Researcher: The target is a putative phosphoglycerate mutase, or possibly one domain of it: MTINLYLVRHGQTLFNQQHRMQGSSDSALTQLGIKQVETLRDYFEKNNIVFDKAYCSTQERASDTLEIITGPEMEYTRLKDLKEKNYGTFEGKKTPFWLFRRFTSGSVEDNHEVVERMERGINLILRDAKDGENILVVGHGDSMTRYIREKASGHKFRGFHNGEYALLESNGHEVKYVKSGWPAKNIHVD

The starting minibinder is: MTFAEFLRIFAEADAEPNATKKMELLTRLFFDFADEVDGLTDEEHAIYRALFRQYYDVVVAVQ

Co-folded model of the target and the binder:
């Protein structure tokens, strides 16, 4: 039994463009973010990667990204367990402020809890999956990177750019990181 | 913030004629409401999703 999981980080958002911490907070895709995701969609189409099922985080930047990839008519499931790490009081702050997290981090989500809920979300997806299916999973950089490192034999995995995907393979129980792709690497807006 | 308050503030921001200022008002609103989204009913979330799409359109227009 082989299940293919395509984990996608959402396209660039306003907070990404502004270099602001964005975990539980949500902001809209930029024009660049839209082009990144359209480029990824075109790559999947060109390579005959057709999704049988689609899942995303309950955050709207993930839904917007998913809908660009699959079109407006494909049904998808939103899962709270796929949300980004909650950065607590650092939400909305410029990213250099994160360096001071050791002084006040009580509201920041625990990394162990992030991995546990990501695993719970992925296990739910695998429970309903069938042999040979390609499954789209739109999520977030920090949460998916931690999951891959801890649960998918990807301890050297370095992270996601906006509009980048990671391919994982599963037998229904175990999950293994295979490769990444970033078709949007050189995309710009005028 | 309640969903009723969210809707009122959205309507006020939507009346802003300057597109850049509208984007800033909406960005702040969606930031401020973020922790309440998981508590919405299915009907409320459908409205929220549609309003987030309008915010998305404002951002694209400003860019």
């Amino acid at each position: 039994m082989t299940i293919n999981l395509y984990l996608v980080r959402h396209g660039q958002t306003l907070f990404n463009q502004q270099h602001r911490m964005q975990g539980s907070s949500d902001s809209a895709l930029t024009q660049l973010g839209i082009k990144q995701v359209e480029t990824l969609r075109d790559y999947f189409e060109k390579n005959n990667i057709v999704f049988d099922k689609a899942y995303c985080s309950t955050q709207e930047r993930a839904s917007d990204t998913l809908e660009i990839i699959t079109g407006p008519e494909m049904e998808y499931t939103r899962l709270k367990d796929l949300k980004e790490k909650n950065y607590g009081t650092f939400e909305g702050k410029k990213t250099p402020f994160w360096l001071f997290r050791r002084f006040t981090s009580g509201s920041v989500e625990d990394n162990h809890e992030v991995v546990e809920r990501m695993e719970r979300g992925i296990n739910l997806i695998l429970r309903d999956a069938k042999d040979g299916e390609n499954i789209l999973v739109v999520g977030h950089g920090d949460s998916m990177t931690r999951y891959i490192r801890e649960k998918a034999s990807g301890h050297k995995f370095r992270g996601f750019h906006n509009g980048e995907y990671a391919l994982l393979e599963s037998n229904g129980h175990e999950v293994k990181y295979v490769k990444s792709g970033w078709p949007a690497k050189n995309i710009h807006v005028d | 913030m309640t969903f009723a308050e969210f809707l009122r503030i959205f309507a006020e921001a939507d009346a802003e004629p300057n597109a850049t200022k509208k984007m800033e008002l909406l960005t702040r609103l969606f930031f401020d409401f973020a922790d309440e989204v998981d508590g919405l009913t299915d009907e409320e979330h459908a409205i929220y999703r549609a309003l987030f799409r309008q915010y998305y359109d404002v951002v694209v227009a400003v860019q």

Modeller: All structures and binding effects here are computed, not measured.

Researcher: In the model, does V59G in the binder tighten or loosen the complex?

Modeller: It loosens it greatly, leaving no reliable placement for the binder. V59, on helix 3, rests against target L14 and A28. Glycine removes that nonpolar contact and probably weakens the helix too.

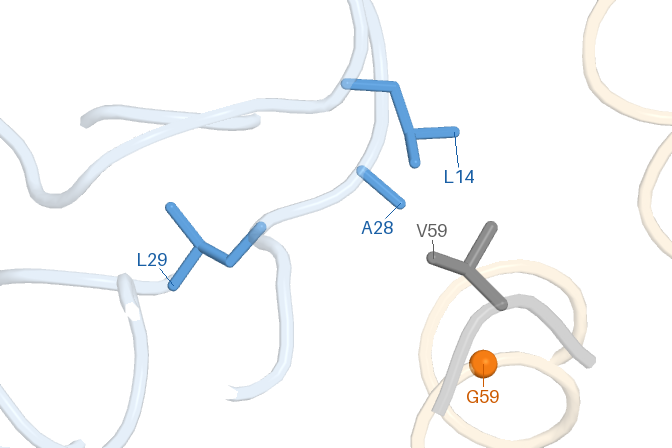
V59G near target L14, A28 and L29, with the old side chain gray, the new one orange and target residues blue. Here and below, any dashes link polar atoms that lie close in one sampled model; the text counts only contacts that most of the models share.

Researcher: Up, down or flat: where does predicted binding go with R49N and F52W?

Modeller: Far down, with no dependable docking. On helix 3, R49 forms salt bridges with target E60, D64 and E67, while F52 lies against target D26, S27, A28 and E60. Asparagine drops the charge and tryptophan adds bulk, but this round cannot separate their effects.

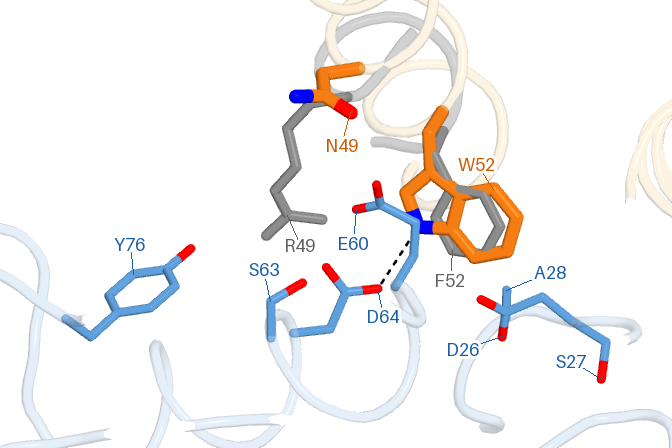
R49N and F52W near target D26, S27, A28, E60 and D64.

Researcher: Is the binder predicted to be worse than the running best after R49A and F52L?

Modeller: Yes, much worse, and its position is again uncertain. Alanine cannot pair with the target's acids, and leucine offers less surface than the aromatic ring. Either loss could be responsible.

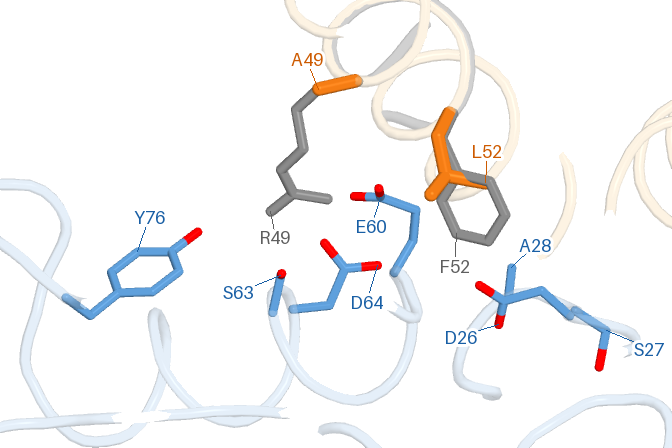
R49A and F52L, overlaid on the earlier design's pose, near target D26, S27, A28, E60 and D64.

Researcher: Do M23A and F52L tighten or loosen the modelled complex?

Modeller: They loosen it sharply, with no trustworthy arrangement. M23, on helix 2, touches target L14, which alanine may be too short to reach. F52L recurs, hinting that the ring matters, though it is never tested alone. The starting design remains the running best.

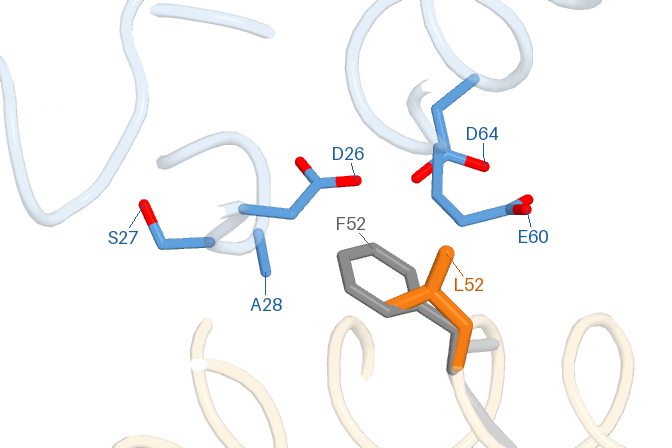
F52L, overlaid on the earlier design's pose, near target D26, S27, A28, E60 and D64.

Researcher: Is predicted binding up, down or flat with F31L?

Modeller: Up, and this becomes the running best. On helix 2, F31 meets target F15, S25, E91 and G92, and leucine keeps all but S25. Binder T27 now reaches target F15 and binder A34 reaches target S25, although binder Y55 leaves target L14. The smaller side chain may let the helix settle closer.

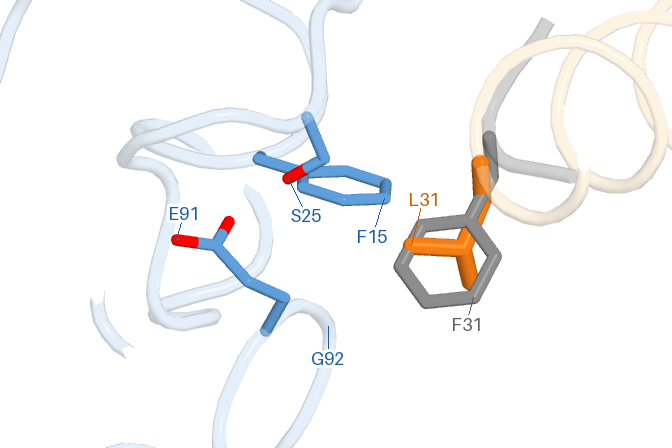
F31L near target F15, S25, E91 and G92.

Researcher: Does adding F52W to that make a worse binder in the model?

Modeller: No, a far better one, so it is carried forward. Tryptophan keeps phenylalanine's contacts with target D26, S27, A28 and E60 and adds a hydrogen bond to target D64. Its broad ring and NH donor seem to suit this partly acidic surface. That points to R49N as the likely trouble in the earlier pairing.

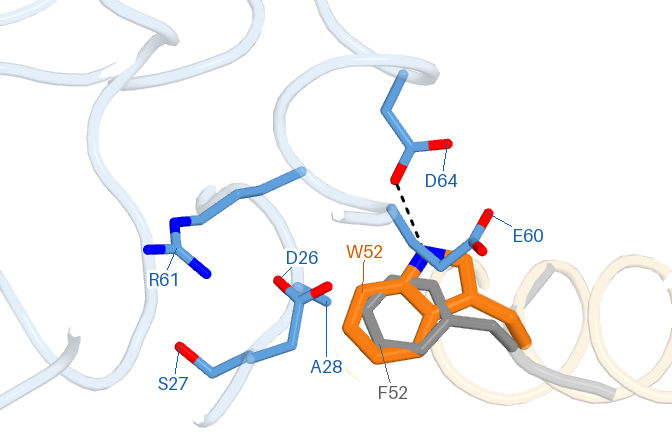
F52W near target D26, S27, A28, E60 and D64.

Researcher: Does R49H tighten or loosen the predicted complex?

Modeller: It loosens it considerably. Arginine's salt bridges to target E60, D64 and E67 give way to a hydrogen bond with E60. Binder D38 and H45 also lose hydrogen bonds, to target K80 and E60 respectively. Histidine is shorter and mostly neutral, so the acidic cluster appears to need both reach and positive charge.

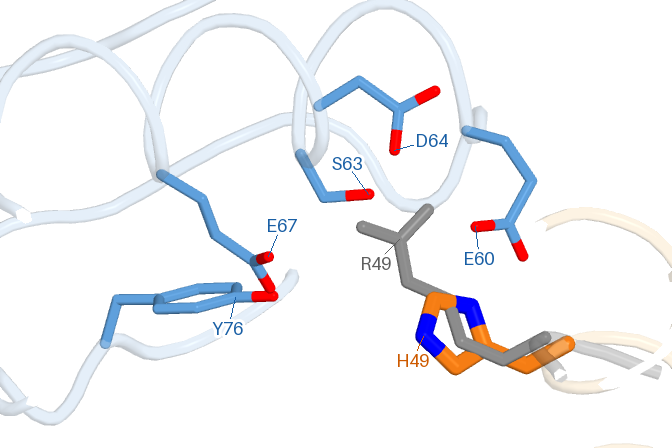
R49H near target E60, D64 and E67.

Researcher: Up, down or flat for computed binding with Y56R and V59Q?

Modeller: Steeply down. On helix 3, Y56 lies against target L29, I34 and D64. Arginine forms a salt bridge with D64 but leaves the hydrophobic L29 and I34. Q59 adds hydrogen bonds to the target backbone at A28 and L29, while binder M23, T27 and A34 lose contacts. The new polar bonds apparently fail to repay the lost packing, though neither change can be blamed alone.

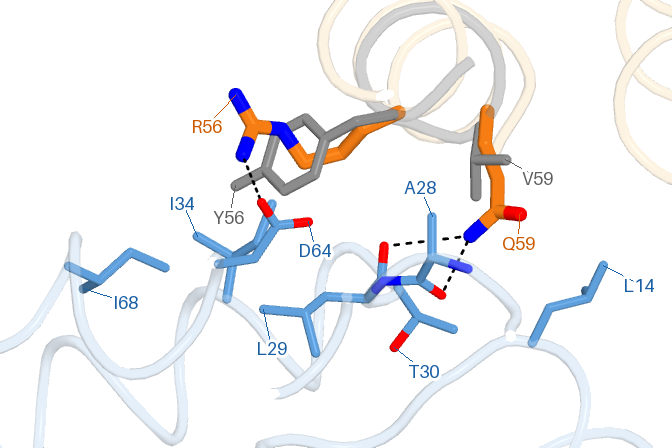
Y56R and V59Q near target L14, A28, L29, I34 and D64.

Researcher: Is H45T expected to bind worse than the running best?

Modeller: Yes, it is predicted to bind worse. H45, on helix 3, hydrogen-bonds to target E60 and R78, whereas threonine only grazes R78. Binder R49 finds other partners but loses its salt bridges to target D64 and E67, and binder R53 loses its own to D64. Threonine is probably too short for this site.

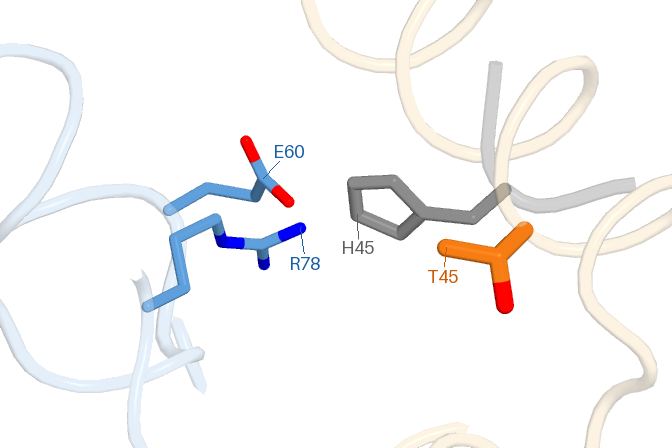
H45T near target E60 and R78.

Researcher: Does D38F tighten or loosen the modelled complex?

Modeller: It loosens it a great deal. D38, on helix 2, has a salt bridge to target K83 and a backbone hydrogen bond with target K80. Phenylalanine leans on both lysines but makes neither bond, suggesting that this basic patch prefers an acid.

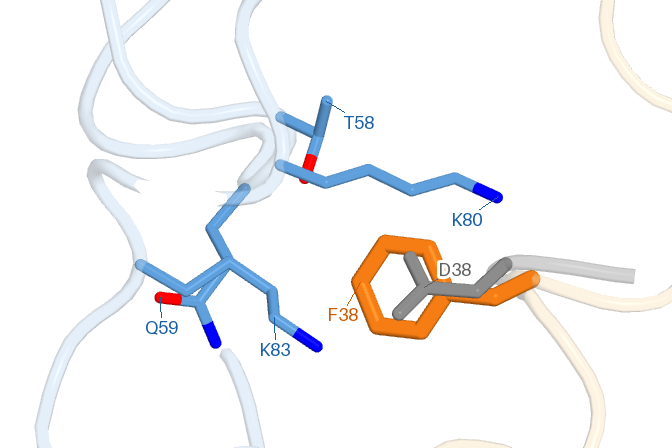
D38F near target K80 and K83.

Researcher: Is predicted binding up, down or flat with Y56F?

Modeller: Down. Phenylalanine touches target L29, I34 and D64 just as tyrosine does, so the contacts don't explain the cost of removing the hydroxyl.

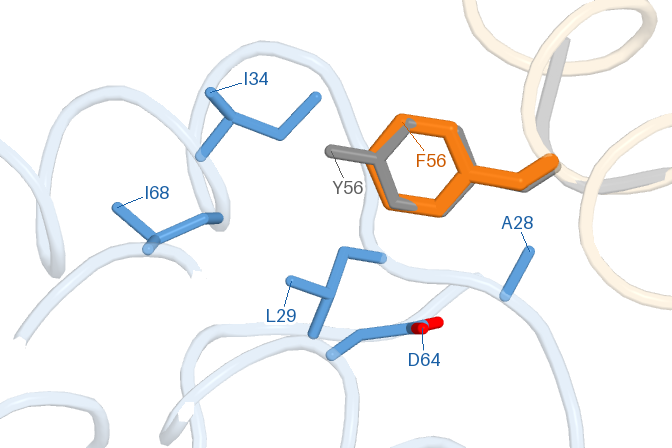
Y56F near target L29, I34 and D64.

Researcher: Does A34S make the binder worse in the model?

Modeller: No, it binds about the same, and the running best keeps alanine. Either residue at this helix 2 position sits against target S25, and the hydroxyl gains no hydrogen bond to the target.

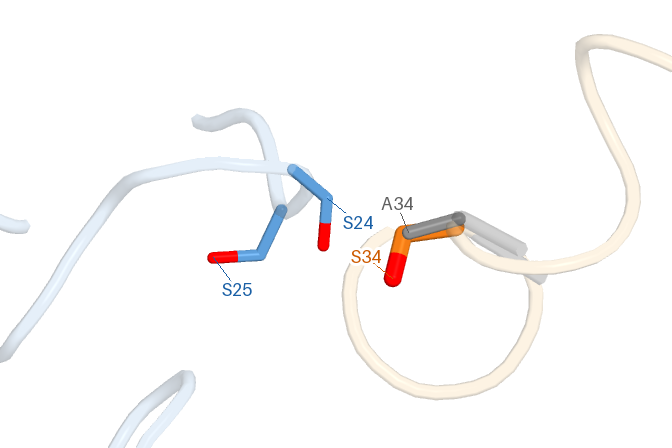
A34S near target S24 and S25.

Researcher: Do W52M and Y56F tighten or loosen the computed complex?

Modeller: They loosen it severely, and no convincing binding position remains. Y56F is already unfavorable alone. Methionine probably adds to the damage, lacking both the ring that covers target D26, S27, A28 and E60 and the NH that bonds to target D64.

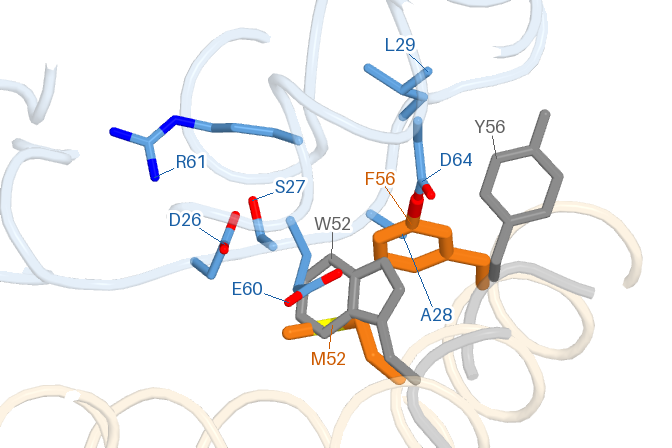
W52M and Y56F near target D26, S27, A28, L29, E60 and D64.

Researcher: Up, down or flat for predicted binding with Y56F and Q63M?

Modeller: Far down. F56 again keeps tyrosine's contacts. At the binder's tail, methionine still touches target T30 and Q31 but loses glutamine's hydrogen bond to target Q17. The drop exceeds that of Y56F alone, so the amide probably helps, although contacts also vanish at binder A34, D38 and R53.

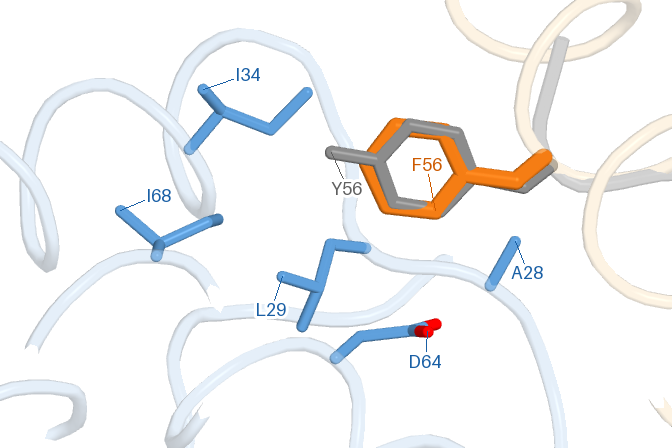
Y56F near target L29, I34 and D64.

Researcher: Is the binder predicted to be worse after V60Y?

Modeller: Yes, much worse. V60, late in helix 3, has a backbone hydrogen bond with target Q31, whereas tyrosine merely rests against that residue. Helix 2 trades contacts, and binder R53 loses its salt bridge to target D64. The bulky ring may push the binder out of position.

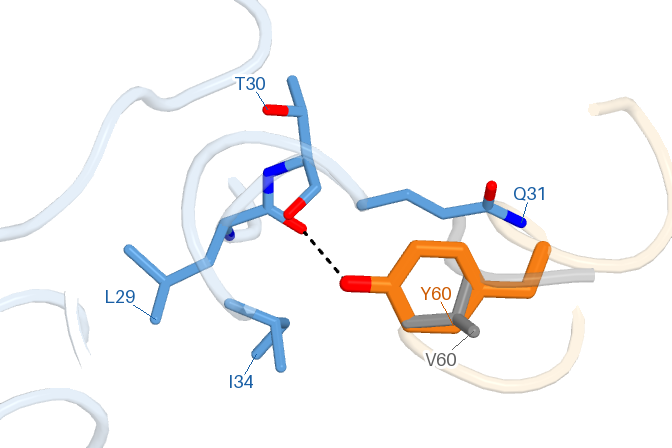
V60Y near target L29, T30, Q31 and I34.

Researcher: Do L31A and H45Y tighten or loosen the modelled complex?

Modeller: They tighten it, and both join the running best. Alanine keeps contact with target F15 but gives up target G92. Tyrosine retains histidine's hydrogen bonds to target E60 and R78 and also lays its ring against both. Binder D35, D38 and Y55 gain hydrogen bonds to target S24, T58 and the A28 backbone, respectively, while binder D38 leaves target K80 and binder Y56 leaves target L29. Better packing at 45 and less bulk at 31 are both plausible causes, and neither is isolated.

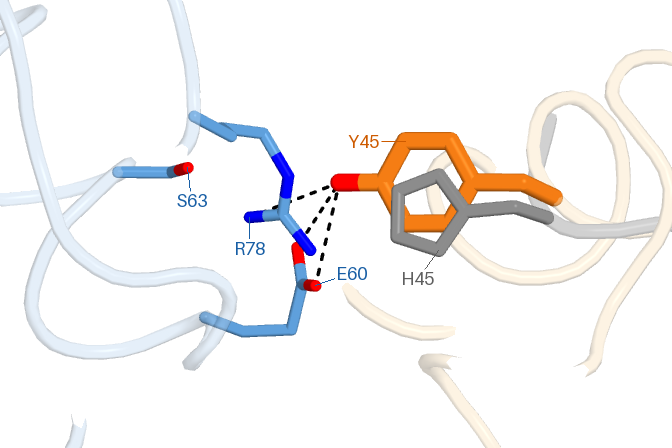
H45Y near target E60, S63 and R78.

Researcher: Is predicted binding up, down or flat with T27S in the binder?

Modeller: Flat, so threonine stays. On helix 2 it nestles against target L14 and F15, which serine only brushes. Binder Y55 picks up contact with L14, perhaps compensating.

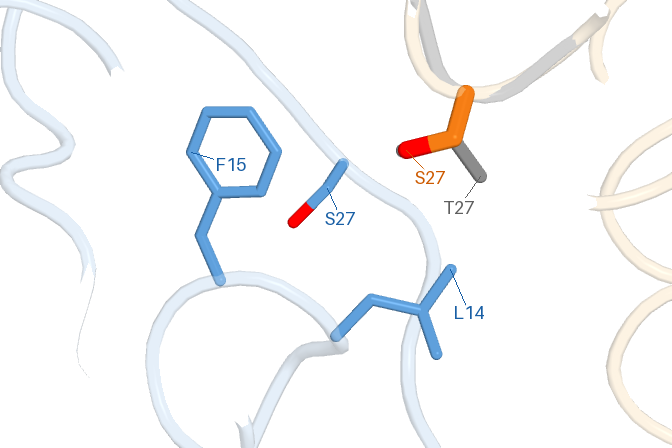
Binder T27S near target L14, F15 and S27.

Researcher: Which design is best overall?

Modeller: The one with F31A, H45Y and F52W relative to the start. It is predicted to bind far better, and its modelled interface is confident: MTFAEFLRIFAEADAEPNATKKMELLTRLFADFADEVDGLTDEEYAIYRALWRQYYDVVVAVQ

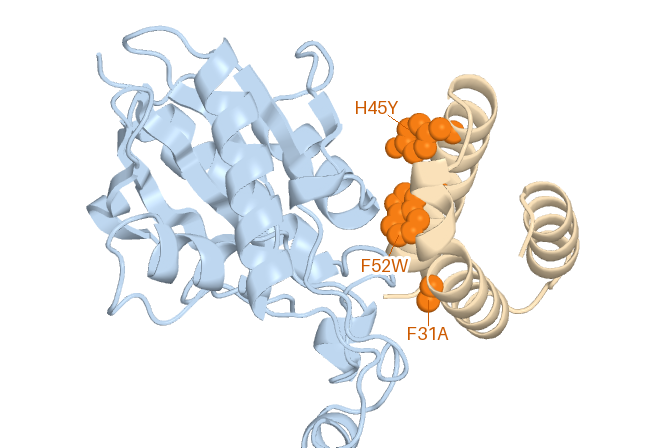
The final complex, with the target pale blue, the binder pale orange and side chains that differ from the start as orange spheres.

Researcher: What does this target want from a binder?

Modeller: The predictions favor an interface carried by helix 3. Binder position 49 needs a long, positive arginine for target E60, D64 and E67, supported by binder R53. Position 52 does best with tryptophan, which covers the target's D26 to A28 loop and donates a hydrogen bond to D64. Position 45 suits a polar ring spanning target E60 and R78, and position 56 prefers tyrosine beside target I34 and D64. Compact valines at 59 and 60 and glutamine at 63 hold the binder's end.

On helix 2, the predictions favor aspartate at 38 facing target K83 and something smaller than phenylalanine at 31, while 27 and 34 tolerate serine. They argue against losing the charge at 38 or 49, nonaromatic residues at 52, threonine at 45, removing the hydroxyl at 56, glycine at 59 and a bulky ring at 60.